A glutamine on one of the target's helices, flanked by a stretch of hydrophobic surface, takes hydrogen bonds from the framework and CDR2 of the starting nanobody. The target is a death-on-curing family toxin from a type II toxin-antitoxin system of Opitutae. Every structure and binding effect described here is a computed prediction, not a measurement.

Target sequence: MEPTWLLRETVLTLHEQSLALFGGLAGIRDEVMLDSALKRPEDLWYYSKPTLPELSASYAFGLAKNHPFFDGNKRIAFLAAVTFLEVNGRRFKGSEVEAILNTLALAAGELDEKGFAAWLEVSSTAPTS

Starting nanobody: DVQLVESGGGLVQPGGSLRLSCAASGDIDIIFLMGWYRQAPGKQRELVATILSGGYALYADSVKGRFTISRDNAKNTVYLQMNSLRPEDTAVYYCNAFVLRAESPEAGYWGQGTLVTVSS

This is the structural model for those sequences.
Amino acid sequence: MEPTWLLRETVLTLHEQSLALFGGLAGIRDEVMLDSALKRPEDLWYYSKPTLPELSASYAFGLAKNHPFFDGNKRIAFLAAVTFLEVNGRRFKGSEVEAILNTLALAAGELDEKGFAAWLEVSSTAPTS
Amino acid sequence: DVQLVESGGGLVQPGGSLRLSCAASGDIDIIFLMGWYRQAPGKQRELVATILSGGYALYADSVKGRFTISRDNAKNTVYLQMNSLRPEDTAVYYCNAFVLRAESPEAGYWGQGTLVTVSS
């Protein structure tokens, strides 16, 4: 019923891995903005009946918008979203090109959170029962 | 506790292929991230490829297009298919996994490494 939430250290691990592969300045620019982004999906769950893709998109939107790291905010927004889906049993199957384009559009405000959630829904498969 | 065991290393000619395997065993909950690092003599250990639990993979630029990481969650095993090998790929390859546990810090685990030598 209640999903498995991402721990702060899980997001930090993903961010570090992203920097190890793609470069960029390490570190958290704003701890409050990080914590706010990570709480956003939990708040959404408590006040509505969101789907897993909607919760996943809430992670991506919060991280991309709040810009909590010095570098790699767009990449961590995507990686956190996919990790949330997958630890909750929903497998991401979108292409790398799709991931780049949709994440850039989200960060630029060209794609809204609801549109990102819709993309995650069609680009992932439901848990096997 | 979790143990990681690598296999598949060896000696290969330039242009050849190898397939590395890493099997995880023990108190496994959710392995959210598995990957391969390598360390060549006199160099720092570097991340080569990493894969999320559902199969989304990321690669270092130096291996993109030549290496493929994959995982079999039923066997808790990650693979690295290495094609078009070059002498600069010579290194000890280490498997790495991160386990997510309820209400506790994540834990990272390392294998002992498997040597890959690409030699003419």
């Amino acid at each position: 019923m209640e999903p498995t939430w991402l721990l702060r250290e899980t997001v930090l691990t993903l961010h570090e891995q992203s920097l190890a592969l793609f470069g960029g300045l390490a570190g958290i620019r704003d701890e409050v903005m990080l914590d706010s982004a990570l709480k956003r999906p939990e708040d959404l769950w408590y006040y509505s009946k969101p789907t897993l893709p909607e919760l996943s998109a809430s992670y991506a939107f919060g991280l991309a918008k709040n810009h909590p790291f010095f570098d790699g905010n767009k990449r961590i927004a995507f990686l956190a979203a996919v990790t949330f889906l997958e630890v909750n049993g929903r497998r991401f199957k979108g292409s790398e090109v799709e991931a780049i384009l949709n994440t850039l559009a989200l960060a630029a405000g060209e794609l809204d959170e609801k549109g990102f959630a819709a993309w995650l829904e069609v680009s992932s498969t439901a848990p096997t029962s | 506790d979790v143990q990681l065991v690598e296999s598949g290393g060896g000696l290969v000619q330039p242009g050849g292929s190898l397939r590395l395997s890493c099997a995880a065993s023990g108190d496994i909950d959710i392995i959210f991230l598995m990957g391969w690092y390598r360390q060549a003599p006199g160099k720092q250990r570097e991340l080569v490829a990493t894969i999320l639990s559902g199969g989304y993979a990321l690669y270092a630029d130096s291996v993109k297009g030549r290496f493929t990481i994959s995982r079999d969650n039923a066997k808790n095993t990650v693979y690295l298919q290495m094609n078009s090998l070059r002498p600069e790929d010579t290194a000890v390859y280490y498997c790495n996994a991160f386990v997510l546990r309820a209400e506790s810090p994540e834990a990272g685990y390392w294998g002992q490494g498997t040597l890959v030598t690409v030699s003419s």

Residues are numbered sequentially along each chain, not by an antibody scheme. The glutamine is target Gln17, and its partners are binder Tyr37 and Thr50. Each design edits the current lead, which is at first the starting nanobody.

The first design makes Arg101Asn and Pro105Trp in CDR3, where the old residues only graze target Leu7 and Glu9, respectively. Judged against the current lead, the pair confers greatly diminished predicted binding. No reliable complex emerges, and such faint original contacts do not explain why. The edits are dropped.

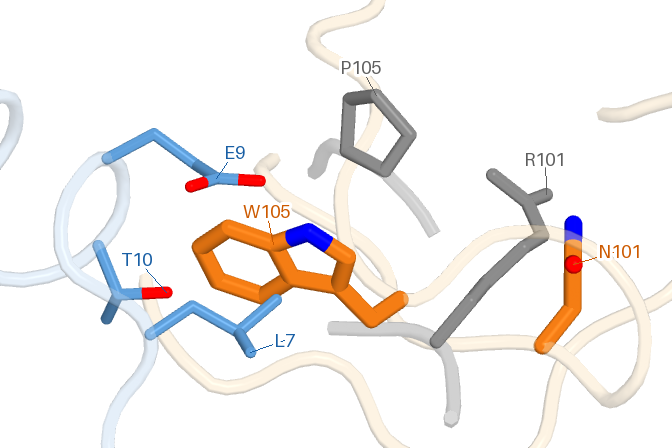
Arg101Asn and Pro105Trp laid onto the lead's pose near target Leu7, Glu9 and Thr10, with old side chains gray, new ones orange and target residues blue. In every panel, a dashed line is a polar contact in that particular model; the description keeps to bonds found in a majority of the models.

Tyr56Ser edits a CDR2 residue whose ring rests against target Phe78 and Phe92. Predicted binding suffers badly, and the model cannot place the variant with confidence. Serine is probably too small and polar to cover this aromatic patch, so tyrosine stays.

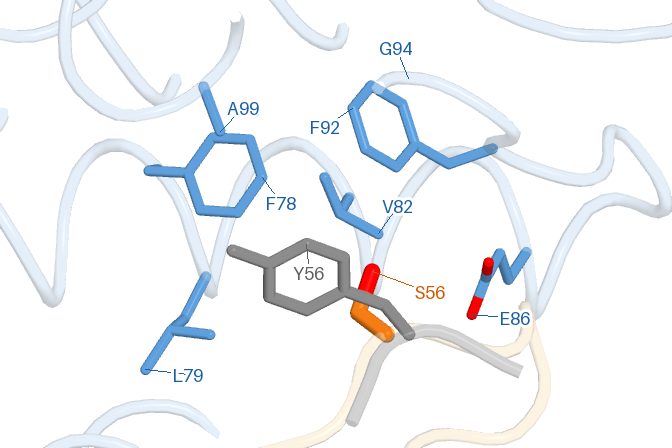
Tyr56Ser laid onto the lead's pose beside target Phe78, Val82 and Phe92.

Leu33Phe enlarges a CDR1 side chain that lies against target Leu14 and Gln17. With this edit introduced, binding is expected to improve. Phe33 keeps those contacts and reaches target Thr13. Its neighbor Phe32 leaves target Leu14 and picks up Thr4, Leu6 and Val87, while binder Leu47 loses target Ala20. The larger ring seems to fill the helix face better and to settle Phe32 in a new spot. This design becomes the current lead.

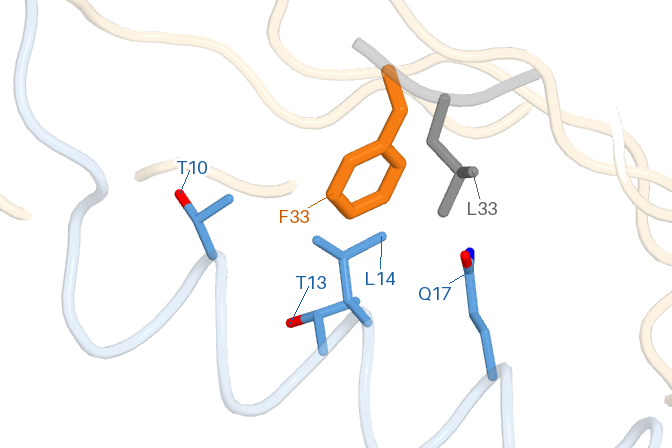
Leu33Phe with target Thr10, Thr13, Leu14 and Gln17.

Phe32Gln replaces that neighboring ring, which now spans target Thr4, Leu6, Leu7, Thr10 and Val87. The variant is predicted to perform far worse than the current lead. Gln32 holds only Val87, and the backbone of binder Gly55 loses its hydrogen bond to target Glu86. A flexible amide is probably a poor substitute for a broad hydrophobic ring on this largely nonpolar patch, and the edit is discarded.

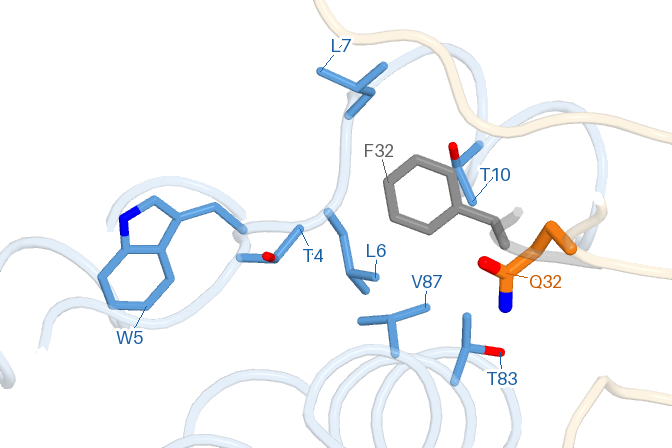
Phe32Gln among target Thr4, Leu6, Leu7, Thr10 and Val87.

The next design pairs Phe32Leu, at the same ring, with Ser53Asn in CDR2, where serine hydrogen-bonds to the backbone of target Glu86 and Val87. It is computed to bind far more weakly than the current lead. Leu32 merely brushes target Thr10 and Val87, and Asn53 bonds to Glu86 through a backbone interaction. The binder shifts, gaining a salt bridge from its Lys64 to target Glu96 but losing contacts made by its Ile30, Gly55 and Tyr56. Leucine may lack the ring's reach, although the effects of the two edits cannot be separated. Neither is kept.

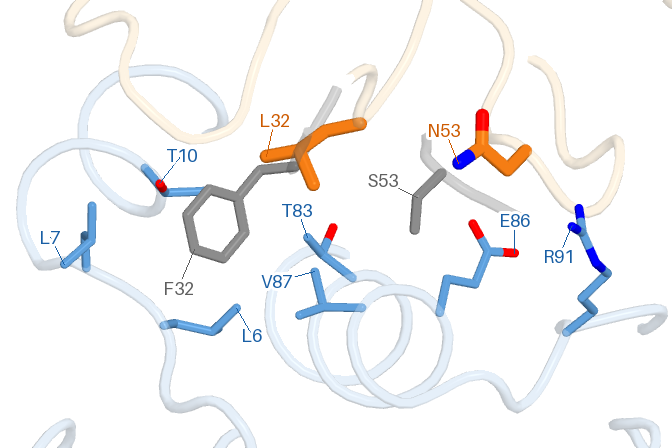
Phe32Leu and Ser53Asn near target Thr10, Glu86 and Val87.

Ile30His changes a CDR1 residue touching target Thr4 and Val87, and Ser53Leu replaces the same hydrogen-bonding serine. Relative to the current lead, the pair sharply reduces modelled binding. His30 finds no lasting contact, while Leu53 has a backbone hydrogen bond with target Glu86. Binder Leu47 regains target Ala20, but Phe32 loses target Thr4 and Leu6, and Thr50 loses its bond to target Gln17. Either edit could be loosening CDR1, and both are dropped.

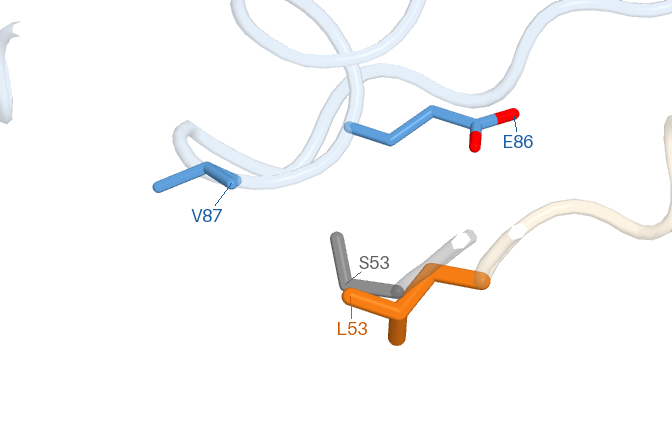
Ser53Leu beside target Glu86 and Val87.

Phe33Trp enlarges the ring on target Thr13, Leu14 and Gln17, while Gly54Lys adds a side chain where the CDR2 backbone bonds to target Glu86 and Arg91. Predicted binding suffers severely, with no dependable pose. Tryptophan may overfill its space, or lysine may sit badly near the target's arginines. The lead is unchanged.

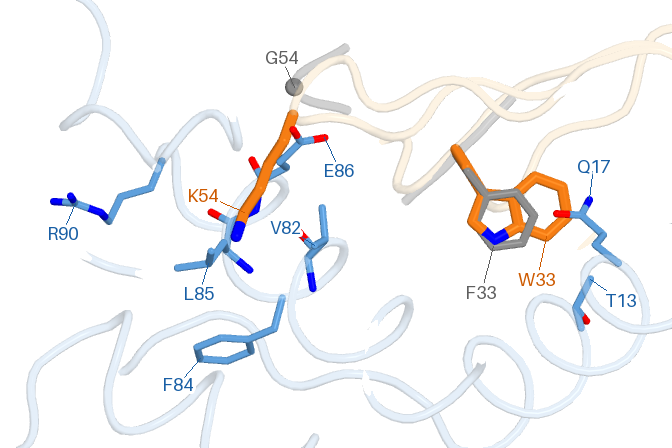
Phe33Trp and Gly54Lys laid onto the lead's pose near target Thr13, Gln17, Glu86 and Arg90.

Leu58Tyr edits a CDR2 residue nestled against target Leu21, Phe22 and Leu79. With tyrosine here, binding is expected to stay about the same. Tyr58 keeps both leucines and hydrogen-bonds to target Gln17, but it gives up Phe22, and binder Phe33 loses Gln17. The gains and losses appear to cancel, so leucine is retained.

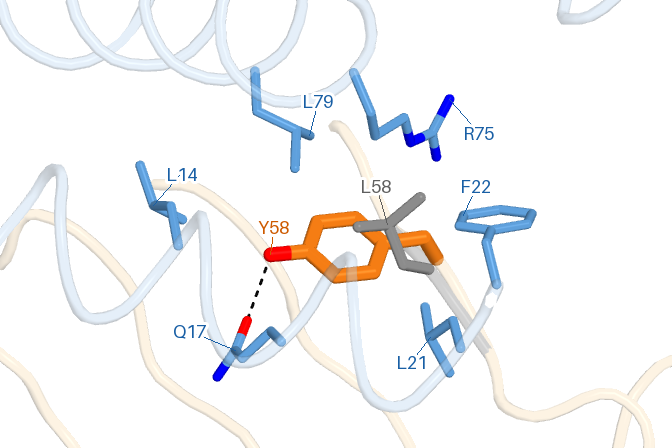
Leu58Tyr with target Gln17, Leu21, Phe22 and Leu79.

Ser53Ile, on its own, replaces the hydroxyl-bearing residue that bonds to the backbone of target Glu86 and Val87. In the model, this variant performs far worse than the current lead. Ile53 lies against those residues without hydrogen bonding. Binder Phe32 loses target Thr4 and Leu6, and Gly55 loses its bond to target Glu86. A branched, nonpolar side chain probably fits poorly against this polar backbone and disturbs the surrounding loops. The edit is discarded.

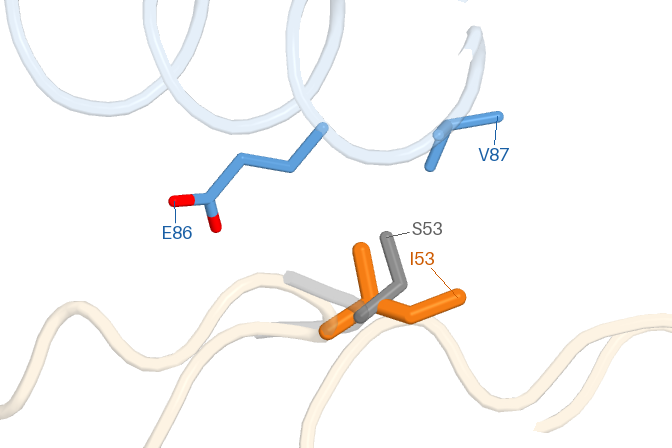
Ser53Ile beside target Glu86 and Val87.

Leu58Trp places a still larger ring at the position facing target Leu21, Phe22 and Leu79. This design is predicted to bind about as strongly as the current lead. Trp58 trades Phe22 for target Leu14 and a hydrogen bond to Gln17. Binder Leu52 gains target Glu86, while Phe33 again loses Gln17. The site seems to have room for large rings without rewarding them, and leucine stays.

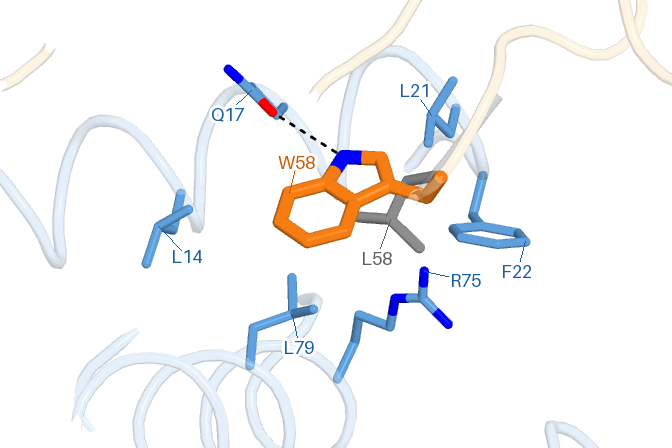
Leu58Trp with target Leu14, Gln17, Leu21, Phe22 and Leu79.

Phe32Arg replaces the ring lying between target Leu6 and Val87, and Leu100Pro changes a CDR3 residue in contact with target Leu7. Compared with the current lead, the pair confers much weaker predicted binding, and no trustworthy complex forms. A charge on the nonpolar patch is a plausible cause, though proline could also distort CDR3. Both are dropped.

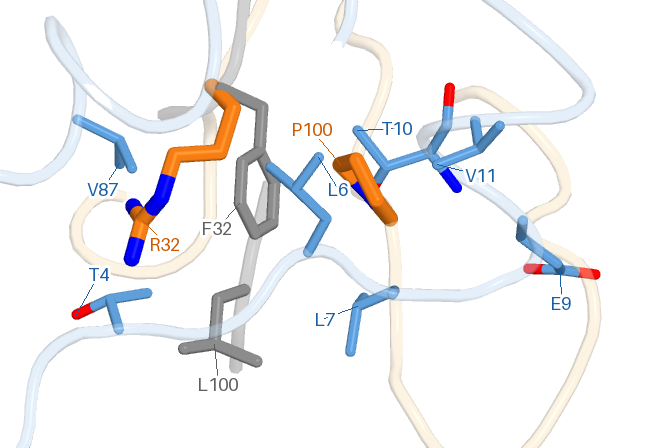
Phe32Arg and Leu100Pro laid onto the lead's pose near target Leu6, Leu7, Thr10 and Val87.

Tyr56Met and Phe98Thr each remove a ring. Tyr56 covers target Phe78, Val82 and Phe92 and has a backbone bond with Glu86, while Phe98, in CDR3, lies along target Glu9, Thr10 and Thr13. Computed binding falls steeply. Met56 touches target Phe78 and Glu96, and Thr98 only skims Gln17. The pose changes, with binder Phe32 leaving target Thr4, Leu6 and Thr10 for Leu14, Val82 and Glu86. One or both rings probably hold the binder in register, and both are retained.

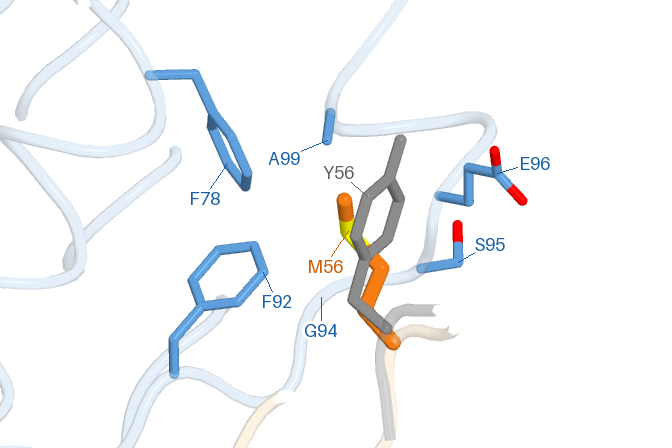
Tyr56Met near target Phe78, Phe92 and Glu96, with the old binder laid onto the new pose.

Gly54Leu adds a side chain where the binder's backbone bonds to target Glu86 and Arg91. It comes with Pro105Thr, at a CDR3 position that has no persistent contact. With both introduced, binding is expected to improve. Leu54 preserves the backbone bonds and lies against target Glu86, Gly89, Arg90 and Arg91, whereas Thr105 stays clear of the target. Binder Leu47 regains target Ala20, and Leu58 loses target Phe22. Leucine covering the loop and the nonpolar stems of its arginines is the likelier explanation, but it is not tested alone. Both edits pass into the current lead.

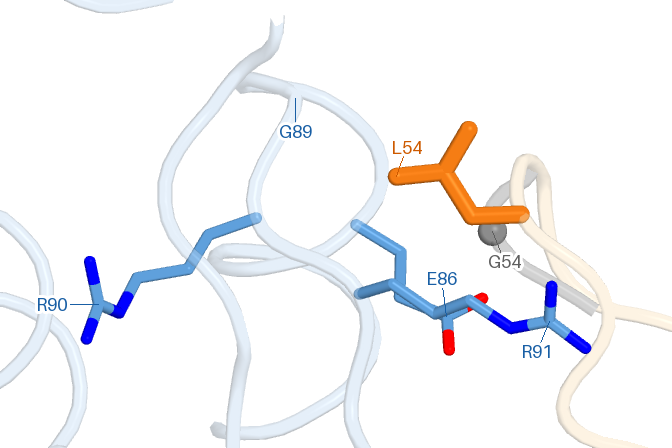
Gly54Leu with target Glu86, Gly89, Arg90 and Arg91.

The next design combines Ser53Asn, Leu100Arg and Glu106Asp. Ser53 bonds to the backbone of target Glu86 and Val87, and Leu100 now only grazes target Leu7. Glu106, in CDR3, touches target Leu7 and Glu9 and has a backbone bond with Thr10. The variant is predicted to perform better than the current lead. Arg100 hydrogen-bonds to the backbone of target Trp5 and rests on Leu7. Asp106 keeps Leu7 and a bond to Thr10 but leaves Glu9, perhaps easing repulsion between the acids. Binder Leu58 recovers target Phe22. Asn53 touches target Glu86 and Val87 without serine's hydrogen bonds, so those are evidently dispensable in this setting. No edit can be credited alone, and all three join the lead.

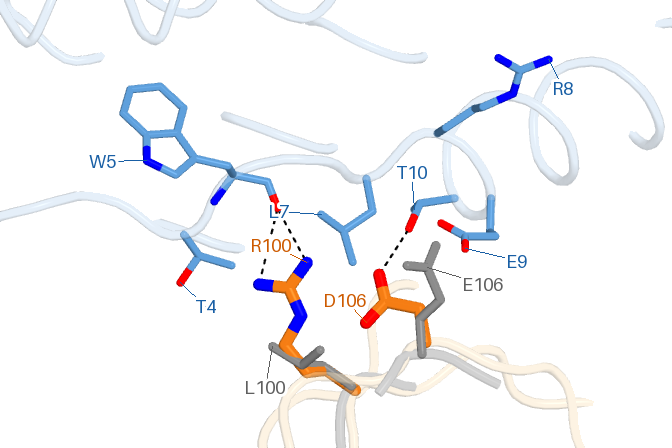
Leu100Arg and Glu106Asp near target Trp5, Leu7, Glu9 and Thr10.

Leu54Phe, Tyr59Asn and Arg100Thr alter, respectively, the leucine on the target's Gly89 to Arg91 loop, a CDR2 residue skimming target Leu21, and the arginine bonded to target Trp5. This design is computed to bind far more weakly, with no convincing pose. Threonine probably cannot reach Trp5, and a rigid ring may suit the loop less well than leucine, but the cause is unresolved. None is kept.

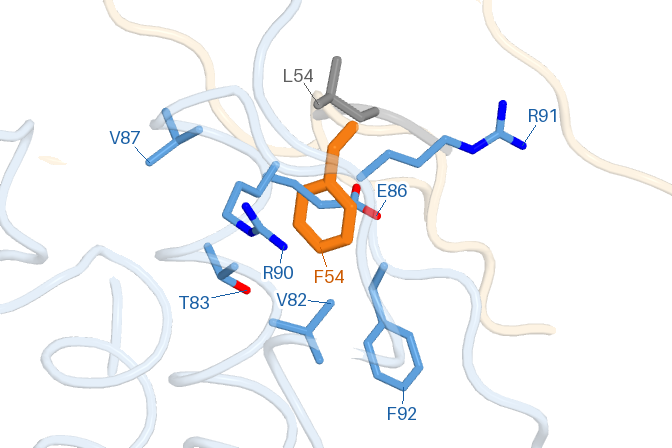
Leu54Phe laid onto the lead's pose near target Glu86, Arg90 and Arg91.

Leu52Lys edits a CDR2 residue on target Val82 and Thr83. It is joined by Leu58Ile, facing target Leu21, Phe22 and Leu79, and by Asn96Gly in CDR3, in marginal contact with target Gln17. Judged against the current lead, the set greatly diminishes predicted binding, and the model finds no reliable placement. Burying lysine's charge is one likely cost, though the other edits may contribute. All are discarded.

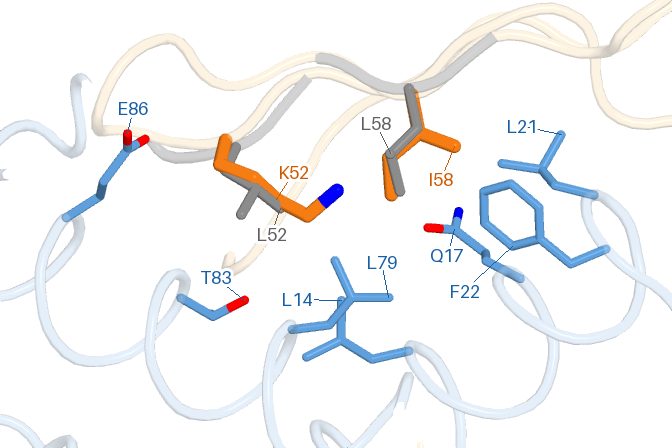
Leu52Lys and Leu58Ile laid onto the lead's pose near target Leu21, Phe22, Leu79 and Thr83.

Leu54Tyr, Tyr59Asp and Phe98Tyr change the residues covering the target's Arg90 loop, grazing its Leu21, and lining its Glu9, Thr10 and Thr13, respectively. Predicted binding suffers. Tyr54 keeps the backbone bonds but loses Arg90, Asp59 still only grazes Leu21, and Tyr98 loses Glu9. Binder Tyr56 also loses its backbone bond with target Glu86. Several small losses may be adding up, and the lead is unchanged.

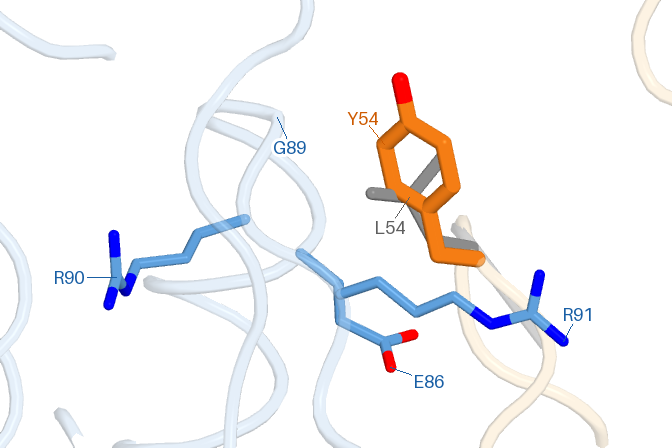
Leu54Tyr with target Glu86, Gly89, Arg90 and Arg91.

Ile30Arg, Leu52Tyr and Tyr56Asn replace the residues on target Thr4 and Val87, on Val82 and Thr83, and on the Phe78 and Phe92 patch, respectively. With these introduced, binding is expected to weaken greatly, and no credible complex emerges. Losing the Tyr56 ring may suffice, as it does with serine, although the other edits could add to the damage. They are not adopted.

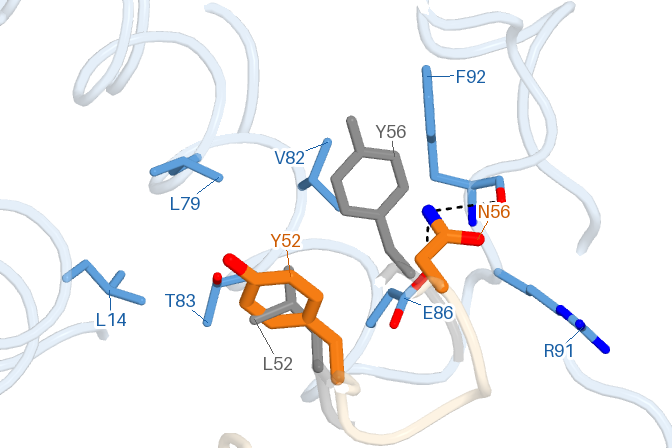
Leu52Tyr and Tyr56Asn near target Val82, Thr83, Glu86 and Phe92.

The best design overall carries Leu33Phe, Ser53Asn, Gly54Leu, Leu100Arg, Pro105Thr and Glu106Asp. Its interface is modelled with confidence, and it is predicted to bind far better than the starting nanobody.

Final sequence: DVQLVESGGGLVQPGGSLRLSCAASGDIDIIFFMGWYRQAPGKQRELVATILNLGYALYADSVKGRFTISRDNAKNTVYLQMNSLRPEDTAVYYCNAFVRRAESTDAGYWGQGTLVTVSS

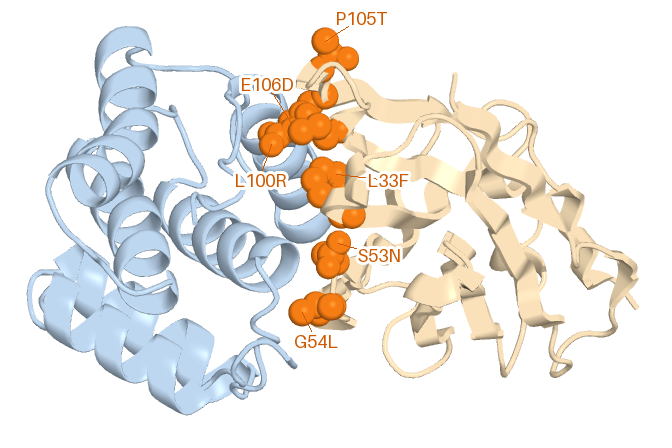
The final complex, with the target pale blue, the binder pale orange and the side chains that differ from the start as orange spheres.

For this target, the predictions favor aromatic rings at three binder positions, each supported by a single edit. Phe32 spans target Thr4, Leu6, Thr10 and Val87, Phe33 lies on target Thr13, Leu14 and Gln17, and Tyr56 covers target Phe78, Val82 and Phe92. Binder Ile30, Leu52 and Phe98 extend this hydrophobic surface and are best kept, although they are changed only alongside other residues. Position 58 accepts leucine, tyrosine or tryptophan about equally.

Around this core, the favored design keeps hydrogen bonds from binder Tyr37 and Thr50 to target Gln17, backbone bonds from CDR2 to target Glu86 and Arg91, and a salt bridge from binder Lys64 to target Glu96. On the evidence of combined edits, the predictions also favor leucine at binder position 54 against the Arg90 loop, arginine at 100 reaching the target's Trp5 backbone, and aspartate at 106 beside target Thr10. Position 53 does best with a small polar residue, serine or asparagine. The changes to avoid are smaller or more polar replacements for the rings at 32 and 56, branched hydrophobic side chains at 53, and, less certainly, charges within the hydrophobic core.